# Recognition of a Methionine Sulfoxide Reductase by an Antibody Fv

The target was peptide methionine sulfoxide reductase from Croceibacter.

Target sequence (residues cited without a prefix): MQLKQLIDSIPKGFSKTVYKSQTYSLIKTTYNTGDSIKIFAEELGGTDVISANIYSLNSNYILKPCEMPKQKVLNFLNHKQDF

Starting Fv (heavy chain H: and light chain L:, each numbered sequentially): VH: EVQLVESGGGLVQPGGSLRLSCAASGFTSGLLEMNWVRQAPGKGLEWVGEIFKFPDEVTTHYAESVKGRFTISRDDSKNSLYLQMNSLKTEDTAVYYCARLIDSVSVSNPEPLDSDPWGQGTTVTVSS VL: DIVMTQTPLSLSVTPGQPASISCKSSQSLEAEDGLIFLNWVLQKPGQSPQRLIYEGSNRDSGVPDRFSGSGSGTDFTLKISRVEAEDVGVYYCMQDTYKITFGQGTKLEIK

This is the structural model for those sequences.
């Protein structure tokens, strides 16, 4: 699934999701008229964190993780299961 | 087409400071992500750091070998990237390149962006 | 940091013969859905580096089809099906998933 579709499927604000049998809180925040997006997910009852900025440019999305590898964020986005 | 030209290299004593510039031209969407990469004489390539900017947001990351001594900045009004180097050591002797290393995850259409340009490099020599 | 290890570090090839360069990373460079954060860069003598291959196997614009990239996980290969004199230089693998790092380089020479 393309990055744009993955990000657009996340509702703005707070939600919950399941990833690798663990529940995560998930917050999507938008800035700059929607051109800047922040994704922050936190494992409930654990220590795992997914954090990334996403920027919209010319109908493309640019993924900039916050101090973690790109595949960590992509694996979460591709394999989370929403309630 | 983006073109990158580095400048500001020269001879400096250990402990000294030097500021490198990278002038960019041909941008249509601005300099979103820019990198500094260096190459010591007879050695391989070593990443120095990155700067990413999108309206009113700036992030930087550095290689451990330069963290705390080097600072990357930019001036969008001049389409320029800078590398401020402080507390220079002899092991910082290298050719310094600026480069736009655009990451392929950002593209929903898998067509590659324009070739990732590298500048011609500017030489920094740290010697007594 | 993600350590990138290239073999061989030097390669001498008769024109028209194939060449192969291996790159191994200390961590997987592959997302679960198959996207690969591995690039190949060539620095010809006296020139700035230039990208040849991105996403593991995609040739950059203007790169001849005798160059091919392959691999998955932590193991990657650059192949040149028929080496030409213009292919001399130092080849680097480069990961771009987290704080870019390069392999040590492989110097390709003509025998």
């Amino acid at each position: 699934m393309q990055l744009k579709q993955l990000i657009d499927s996340i509702p703005k604000g707070f939600s919950k999701t399941v990833y690798k049998s663990q529940t995560y809180s998930l917050i999507k925040t938008t800035y700059n008229t929607g051109d800047s997006i922040k994704i922050f997910a936190e494992e409930l009852g654990g220590t795992d964190v997914i954090s990334a900025n996403i920027y919209s440019l010319n109908s493309n999305y640019i993924l900039k993780p916050c101090e973690m590898p790109k595949q960590k964020v992509l694996n979460f986005l591709n394999h989370k299961q929403d309630f | 087409e983006v073109q990158l030209v580095e400048s500001g290299g020269g001879l400096v004593q250990p402990g000294g400071s030097l500021r490198l510039s990278c002038a960019a031209s041909g941008f249509t969407s601005g300099l979103l992500e820019m990198n500094w990469v260096r190459q010591a004489p007879g050695k391989g390539l070593e990443w120095v750091g990155e700067i990413f900017k999108f309206p009113d947001e700036v992030t930087t990351h550095y290689a451990e070998s330069v963290k705390g001594r080097f600072t990357i900045s930019r001036d969008d009004s001049k389409n320029s990237l800078y590398l401020q180097m402080n507390s220079l050591k002899t092991e910082d002797t290298a050719v310094y390149y600026c480069a736009r290393l655009i990451d392929s995850v950002s593209v929903s259409n898998p067509e590659p962006l324009d070739s990732d340009p590298w500048g011609q490099g500017t030489t920094v020599t740290v010697s007594s | 940091d993600i350590v990138m290890t290239q073999t061989p570090l030097s390669l001498s090839v008769t024109p028209g013969q194939p060449a192969s360069i291996s790159c191994k990373s200390s961590q997987s460079l592959e997302a679960e859905d198959g996207l690969i954060f591995l690039n190949w860069v060539l620095q010809k003598p006296g020139q700035s580096p230039q990208r040849l291959i991105y996403e593991g196997s995609n040739r950059d614009s203007g790169v001849p089809d005798r160059f091919s990239g392959s691999g998955s996980g932590t193991d990657f290969t650059l192949k040149i099906s028929r080496v030409e004199a213009e292919d001399v230089g130092v080849y680097y693998c480069m990961q771009d998933t987290y704080k870019i790092t390069f392999g040590q380089g492989t110097k390709l020479e003509i025998k």

Every structure and binding outcome described here came from computation rather than experiment.

## L:Ile100→Arg

With L:Ile100→Arg engineered into the Fv, the target was predicted to find it a tighter partner. The isoleucine, in CDR-L3, had made no steady contact, and the arginine lay near the like charge of Lys70, which hardly explained a gain. The benefit may have been indirect: H:Phe54 reached Leu57, and L:Thr97 traded packing against Gln71 for a hydrogen bond to its backbone. This mutant became the parent.

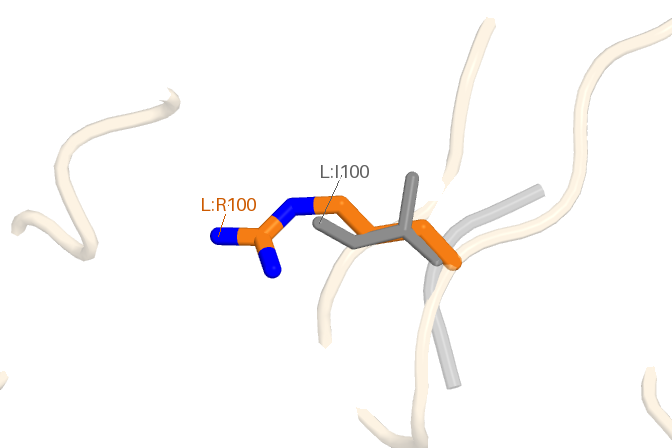
L:Ile100→Arg, with the old side chain gray and the new one orange; target residues, blue in other close-ups, were too distant to draw. Throughout, dashed lines are the polar contacts of just the one model drawn; some don't hold up in repeat predictions, and the text doesn't count them.

## H:Ser108→Glu and L:Thr97→Asp

In the mutant carrying H:Ser108→Glu and L:Thr97→Asp, the modelled hold on the target was stronger. In CDR-H3, the glutamate gave up serine's hydrogen bond to Asn60 and rested against Gln2. In CDR-L3, the aspartate kept threonine's hydrogen bonds to Lys70 and Gln71 and fitted against Pro69 and Gln71. A helix begins here, and its exposed backbone amides would plausibly welcome a carboxylate, although the pairing left the credit undivided. Both edits were carried forward.

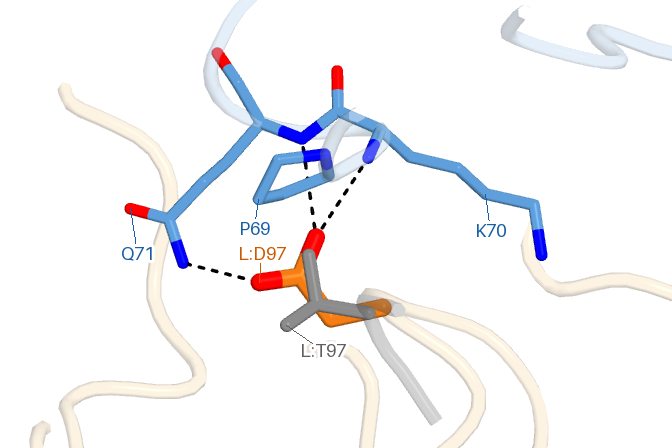
L:Thr97→Asp beside target Pro69, Lys70 and Gln71.

## H:Val107→Leu and L:Phe37→Asp

Together, H:Val107→Leu and L:Phe37→Asp made predicted binding far weaker. The CDR-H3 leucine lost valine's contact with Asn60. The CDR-L1 phenylalanine had covered Lys70, Gln71 and Leu74, whereas aspartate reached only Lys70, forming a salt bridge. The bridge from L:Glu32 to Lys20 also disappeared. A new charge pair apparently could not repay these losses, and the parent was retained.

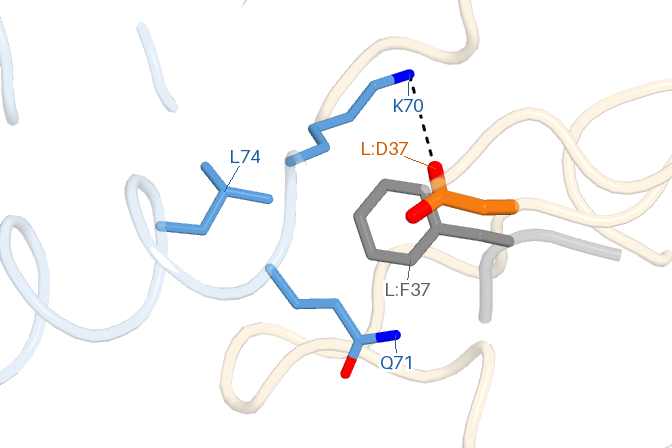
L:Phe37→Asp with target Lys70, Gln71 and Leu74.

## L:Arg100→Ile

The likely effect of the reversion L:Arg100→Ile was computed to be neither stronger nor weaker binding. The arginine now sat near another like charge, Lys64, and the restored isoleucine made no lasting contact. The earlier advantage of arginine thus seemed dispensable in this background, though it remained in the parent.

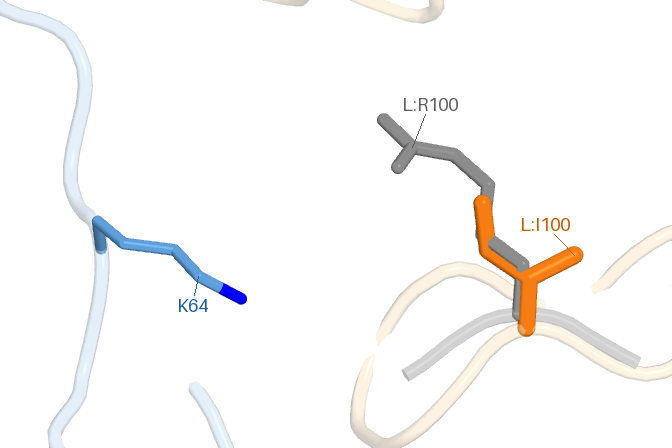
L:Arg100→Ile near target Lys64.

## H:Glu111→Asp and L:Asp97→Thr

The mutant with H:Glu111→Asp and L:Asp97→Thr looked, in prediction, like a worse binder than the parent. Shortening the CDR-H3 glutamate removed only glancing contact with Asn58 and Asn60. Threonine preserved the hydrogen bonds of L:Asp97 but lost its close fit against Pro69 and Gln71, and the salt bridge from H:Glu50 to Lys64 lapsed. This suggested, without isolating, a preference for aspartate at the start of the helix. Neither edit was kept.

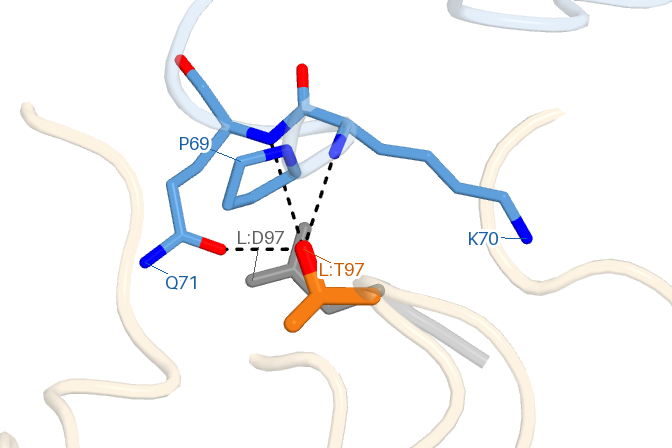
L:Asp97→Thr beside target Pro69, Lys70 and Gln71.

## H:Leu113→Val and L:Leu29→His

With H:Leu113→Val and L:Leu29→His built in, the target was expected to find the Fv an essentially unchanged partner. The CDR-H3 leucine had merely brushed Leu57 and Asn58, and valine fell out of reach. In CDR-L1, histidine grazed Gln71 just as leucine had. Both positions appeared peripheral, and the parent stood.

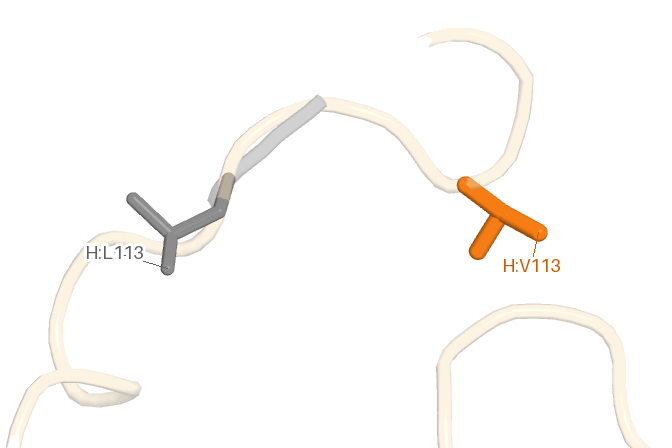
H:Leu113→Val, with the old binder laid onto the new pose and no target residue near enough to draw.

## H:Val107→Leu and L:Phe37→Trp

In the mutant combining H:Val107→Leu and L:Phe37→Trp, the computed hold on the target was weaker. Leucine again lost Asn60. Tryptophan stayed against Lys70 and Leu74 but left Gln71, while L:Glu32 lost its salt bridge to Lys20 and its backbone hydrogen bond to Asn75. The larger ring may have displaced CDR-L1, but the leucine could equally have contributed. Both edits were dropped.

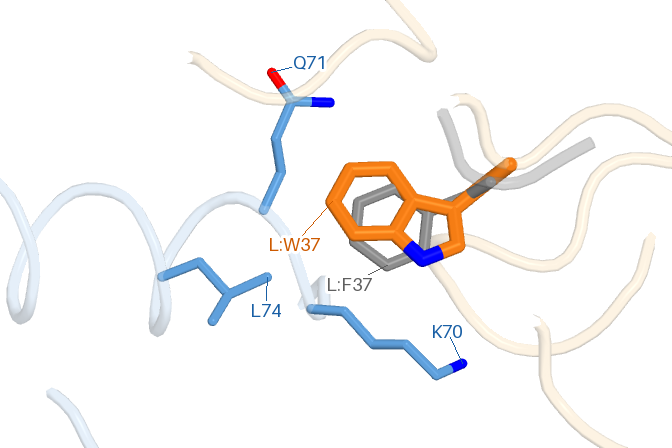
L:Phe37→Trp with target Lys70, Gln71 and Leu74.

## H:Pro55→His and L:Leu29→Ile

The pair H:Pro55→His and L:Leu29→Ile made modelled binding stronger. Proline in CDR-H2 had only skimmed Asn32 and Ser36, whereas histidine settled against Asn32. The isoleucine remained at the fringe of Gln71. Elsewhere, H:Phe54 shifted from Ser36 to the more hydrophobic Leu57, and H:Glu108 gained a backbone hydrogen bond to Asn60. A better-seated CDR-H2 was a plausible cause, though neither edit was tested alone. Both entered the parent.

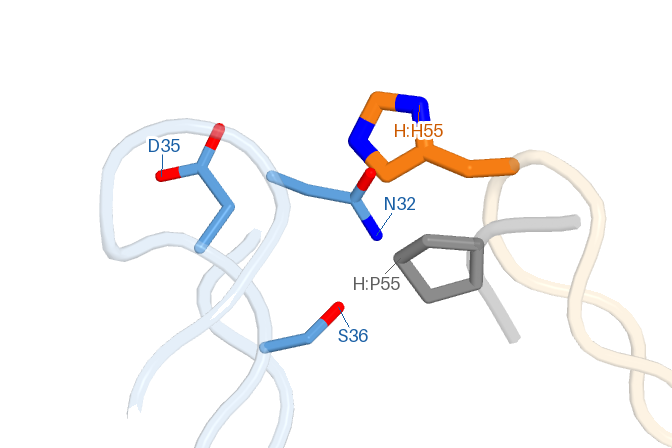
H:Pro55→His near target Asn32, Asp35 and Ser36, with the old binder laid onto the new pose.

## H:Glu108→Trp

The predicted effect of H:Glu108→Trp was that binding grew neither stronger nor weaker. Tryptophan lay against Asn60 in place of the backbone hydrogen bond, and H:Glu57 drew closer to Tyr55. Tolerance of such different side chains suggested that this CDR-H3 position did not require a charge. Glutamate was retained.

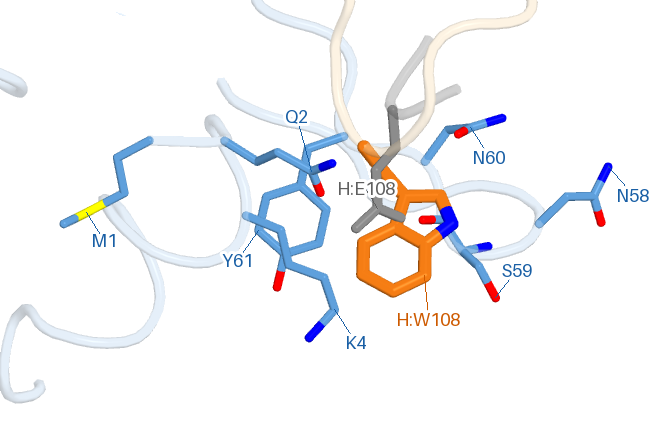
H:Glu108→Trp near target Met1, Gln2, Lys4 and the stretch from Asn58 to Tyr61.

## H:Glu57→Asp

The H:Glu57→Asp mutant looked like neither a better nor a worse binder than the parent in the models. The CDR-H2 glutamate had hydrogen-bonded to Asn32, Ser36 and Tyr55, while the shorter aspartate simply leaned on Tyr55. Those bonds perhaps brought little net benefit, as often happens where water can replace them. The edit was not adopted.

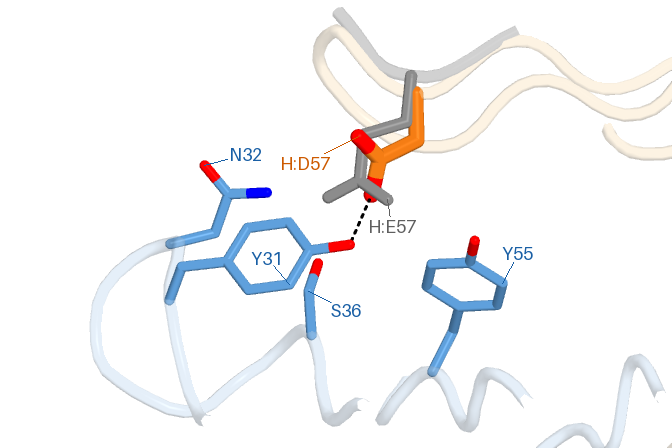
H:Glu57→Asp among target Tyr31, Asn32, Ser36 and Tyr55.

## H:His55→Asn

With H:His55→Asn introduced, the target was predicted to find the Fv much the same partner. Asparagine withdrew from Asn32 and scarcely reached Thr33, and H:Glu108 lost its backbone hydrogen bond to Asn60. Neither lost contact therefore seemed essential, which weakened the case for histidine as the source of the earlier gain. The parent was unchanged.

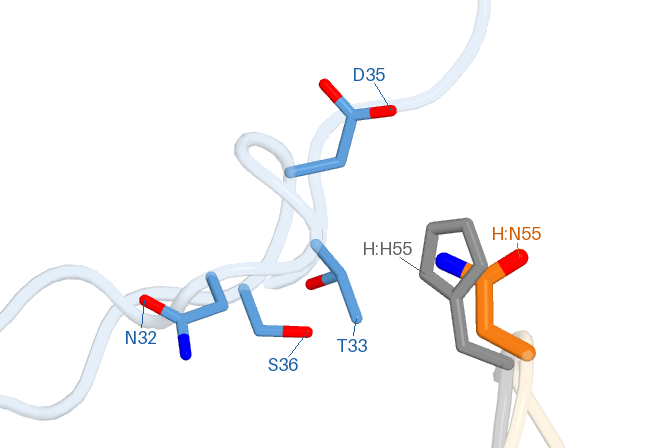
H:His55→Asn with target Asn32, Thr33, Asp35 and Ser36.

## H:Ser106→Thr and L:Ser28→Asp

In the mutant bearing H:Ser106→Thr and L:Ser28→Asp, the expected hold on the target was about the same. Threonine, larger by a methyl group, turned a faint CDR-H3 contact with Ile62 into a snug one. In CDR-L1, the hydrogen bond to Gln71 survived, presumably because it used the backbone. Neither edit was carried forward.

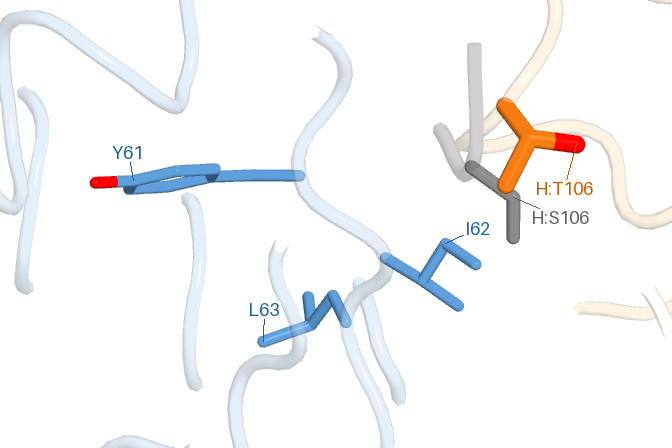
H:Ser106→Thr alongside target Tyr61, Ile62 and Leu63.

## H:His55→Pro and L:Asp97→Val

Combining H:His55→Pro with L:Asp97→Val made computed binding far weaker. Proline still lay against Asn32, although neighbouring H:Phe54 lost Ser56 and H:Glu57 lost its bond to Ser36. Valine kept the main-chain pairing with Lys70 but, lacking polar side-chain atoms, forfeited the other hydrogen bonds to Lys70 and Gln71. Leaving the start of the helix unsatisfied was a likely cost, to which proline may have added. The mutant was set aside.

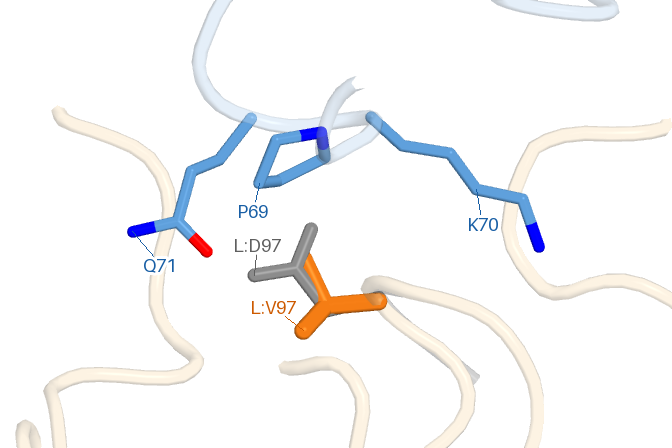
L:Asp97→Val beside target Pro69, Lys70 and Gln71.

## H:His55→Gln and H:Asn109→Leu

The modelled effect of H:His55→Gln with H:Asn109→Leu was that binding neither strengthened nor weakened. Glutamine stayed against Asn32 and added a hydrogen bond to it. In CDR-H3, leucine met Ile62, whereas asparagine had only grazed Asn60. The contacts did not explain why these additions brought no gain, and the parent was kept.

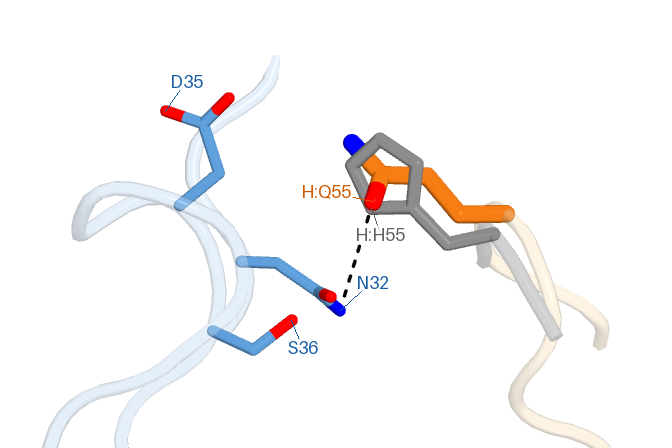
H:His55→Gln near target Asn32, Asp35 and Ser36.

## H:Ser106→Asp

By prediction, the H:Ser106→Asp mutant looked no better and no worse a binder than the parent. Serine had lightly touched Tyr61 and Ile62; aspartate pressed against Ile62 but found no charged partner, and the backbone bond from H:Glu108 to Asn60 was lost. As with threonine, closer contact here seemed to count for little. Serine stayed.

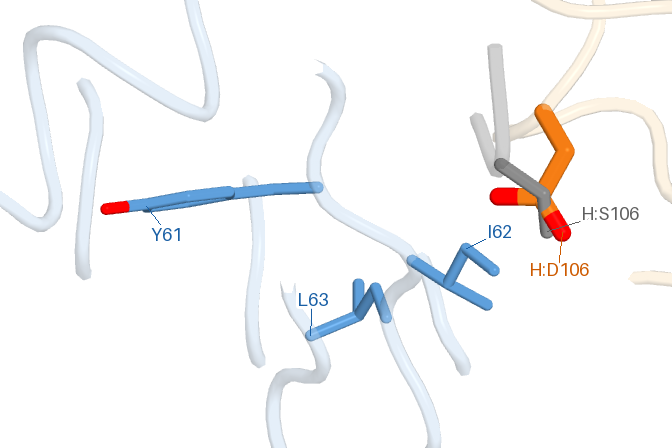
H:Ser106→Asp alongside target Tyr61, Ile62 and Leu63.

## H:Ser106→Asp and L:Asp97→Ser

With H:Ser106→Asp and L:Asp97→Ser engineered in, the target was predicted to find the Fv a looser partner. The heavy-chain edit again met Ile62 and had been neutral alone, so the loss pointed to L:Ser97. Serine retained the main-chain pairing with Lys70 and a hydrogen bond to Gln71, but lost aspartate's further bonds to their backbone and its fit against Gln71. A small neutral hydroxyl appeared to cap the helix less well than a carboxylate. Neither edit was kept.

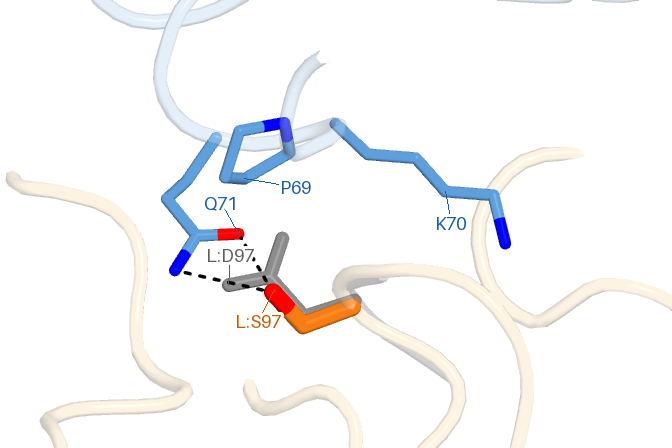
L:Asp97→Ser beside target Pro69, Lys70 and Gln71.

## H:Val107→Ile and L:Asp96→Asn

In the mutant with H:Val107→Ile and L:Asp96→Asn, the computed hold on the target was essentially unchanged. Valine in this parent only skirted Asn60 and Tyr61, and isoleucine stayed at the edge of Asn60. The CDR-L3 asparagine preserved the backbone hydrogen bond to Lys70, suggesting that the charge of L:Asp96 was unnecessary. The parent was retained.

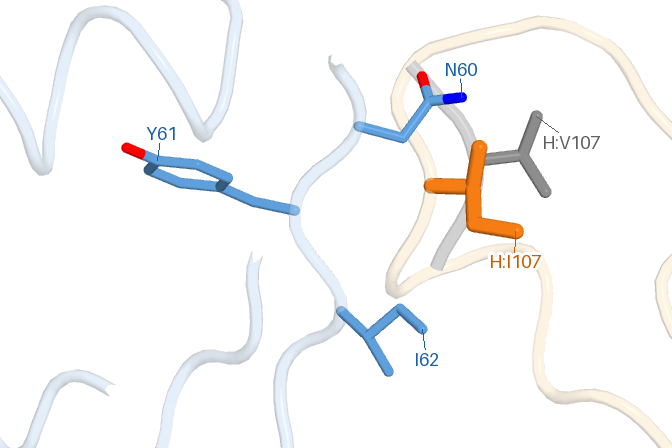
H:Val107→Ile near target Asn60, Tyr61 and Ile62.

## The resulting design and the target's preferences

The best design carried H:Pro55→His, H:Ser108→Glu, L:Leu29→Ile, L:Thr97→Asp and L:Ile100→Arg. It was predicted to bind far better than the starting Fv, with a confidently modelled interface.

Final sequence: VH: EVQLVESGGGLVQPGGSLRLSCAASGFTSGLLEMNWVRQAPGKGLEWVGEIFKFHDEVTTHYAESVKGRFTISRDDSKNSLYLQMNSLKTEDTAVYYCARLIDSVSVENPEPLDSDPWGQGTTVTVSS VL: DIVMTQTPLSLSVTPGQPASISCKSSQSIEAEDGLIFLNWVLQKPGQSPQRLIYEGSNRDSGVPDRFSGSGSGTDFTLKISRVEAEDVGVYYCMQDDYKRTFGQGTKLEIK

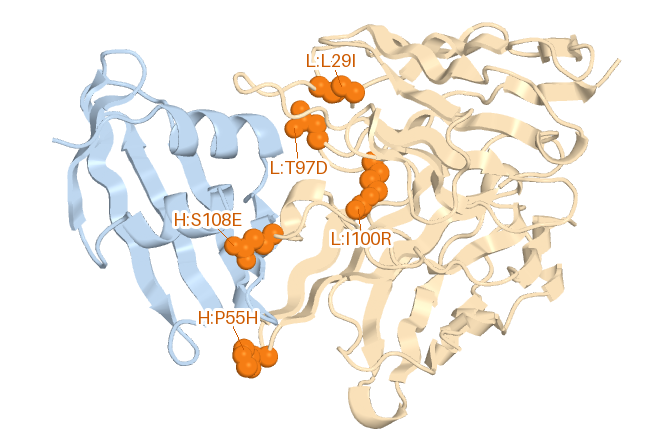
The whole final complex, with the target pale blue, the binder pale orange and the side chains changed from the start as orange spheres.

The predictions most clearly favored aspartate at L:97, hydrogen-bonded to the start of the helix at Lys70 and Gln71. They also favored keeping phenylalanine at L:37 across Lys70, Gln71 and Leu74, although its replacements were never separated from H:Val107→Leu.

Unedited residues supplied much of the remaining interface, so their importance rested on modelled contacts alone. Acidic H:Glu33 paired with Lys64, H:Asp103 with Lys64 and Lys70, and L:Glu32 with Lys20. Hydrophobic H:Leu32, H:Phe52, H:Phe54 and H:Val105 covered the strands bearing Tyr55, Leu57, Ile62 and Leu63, while L:Tyr98 lay along the loop from Glu67 to Pro69.

The margins were more permissive. Histidine, asparagine and glutamine served about equally at H:55, and extra contact from H:106, H:108 or H:109 brought no predicted gain in the later mutants. The predictions disfavored designs that put a neutral residue at L:97, above all valine together with proline at H:55, and those that combined leucine at H:107 with an acid or a bulkier ring at L:37.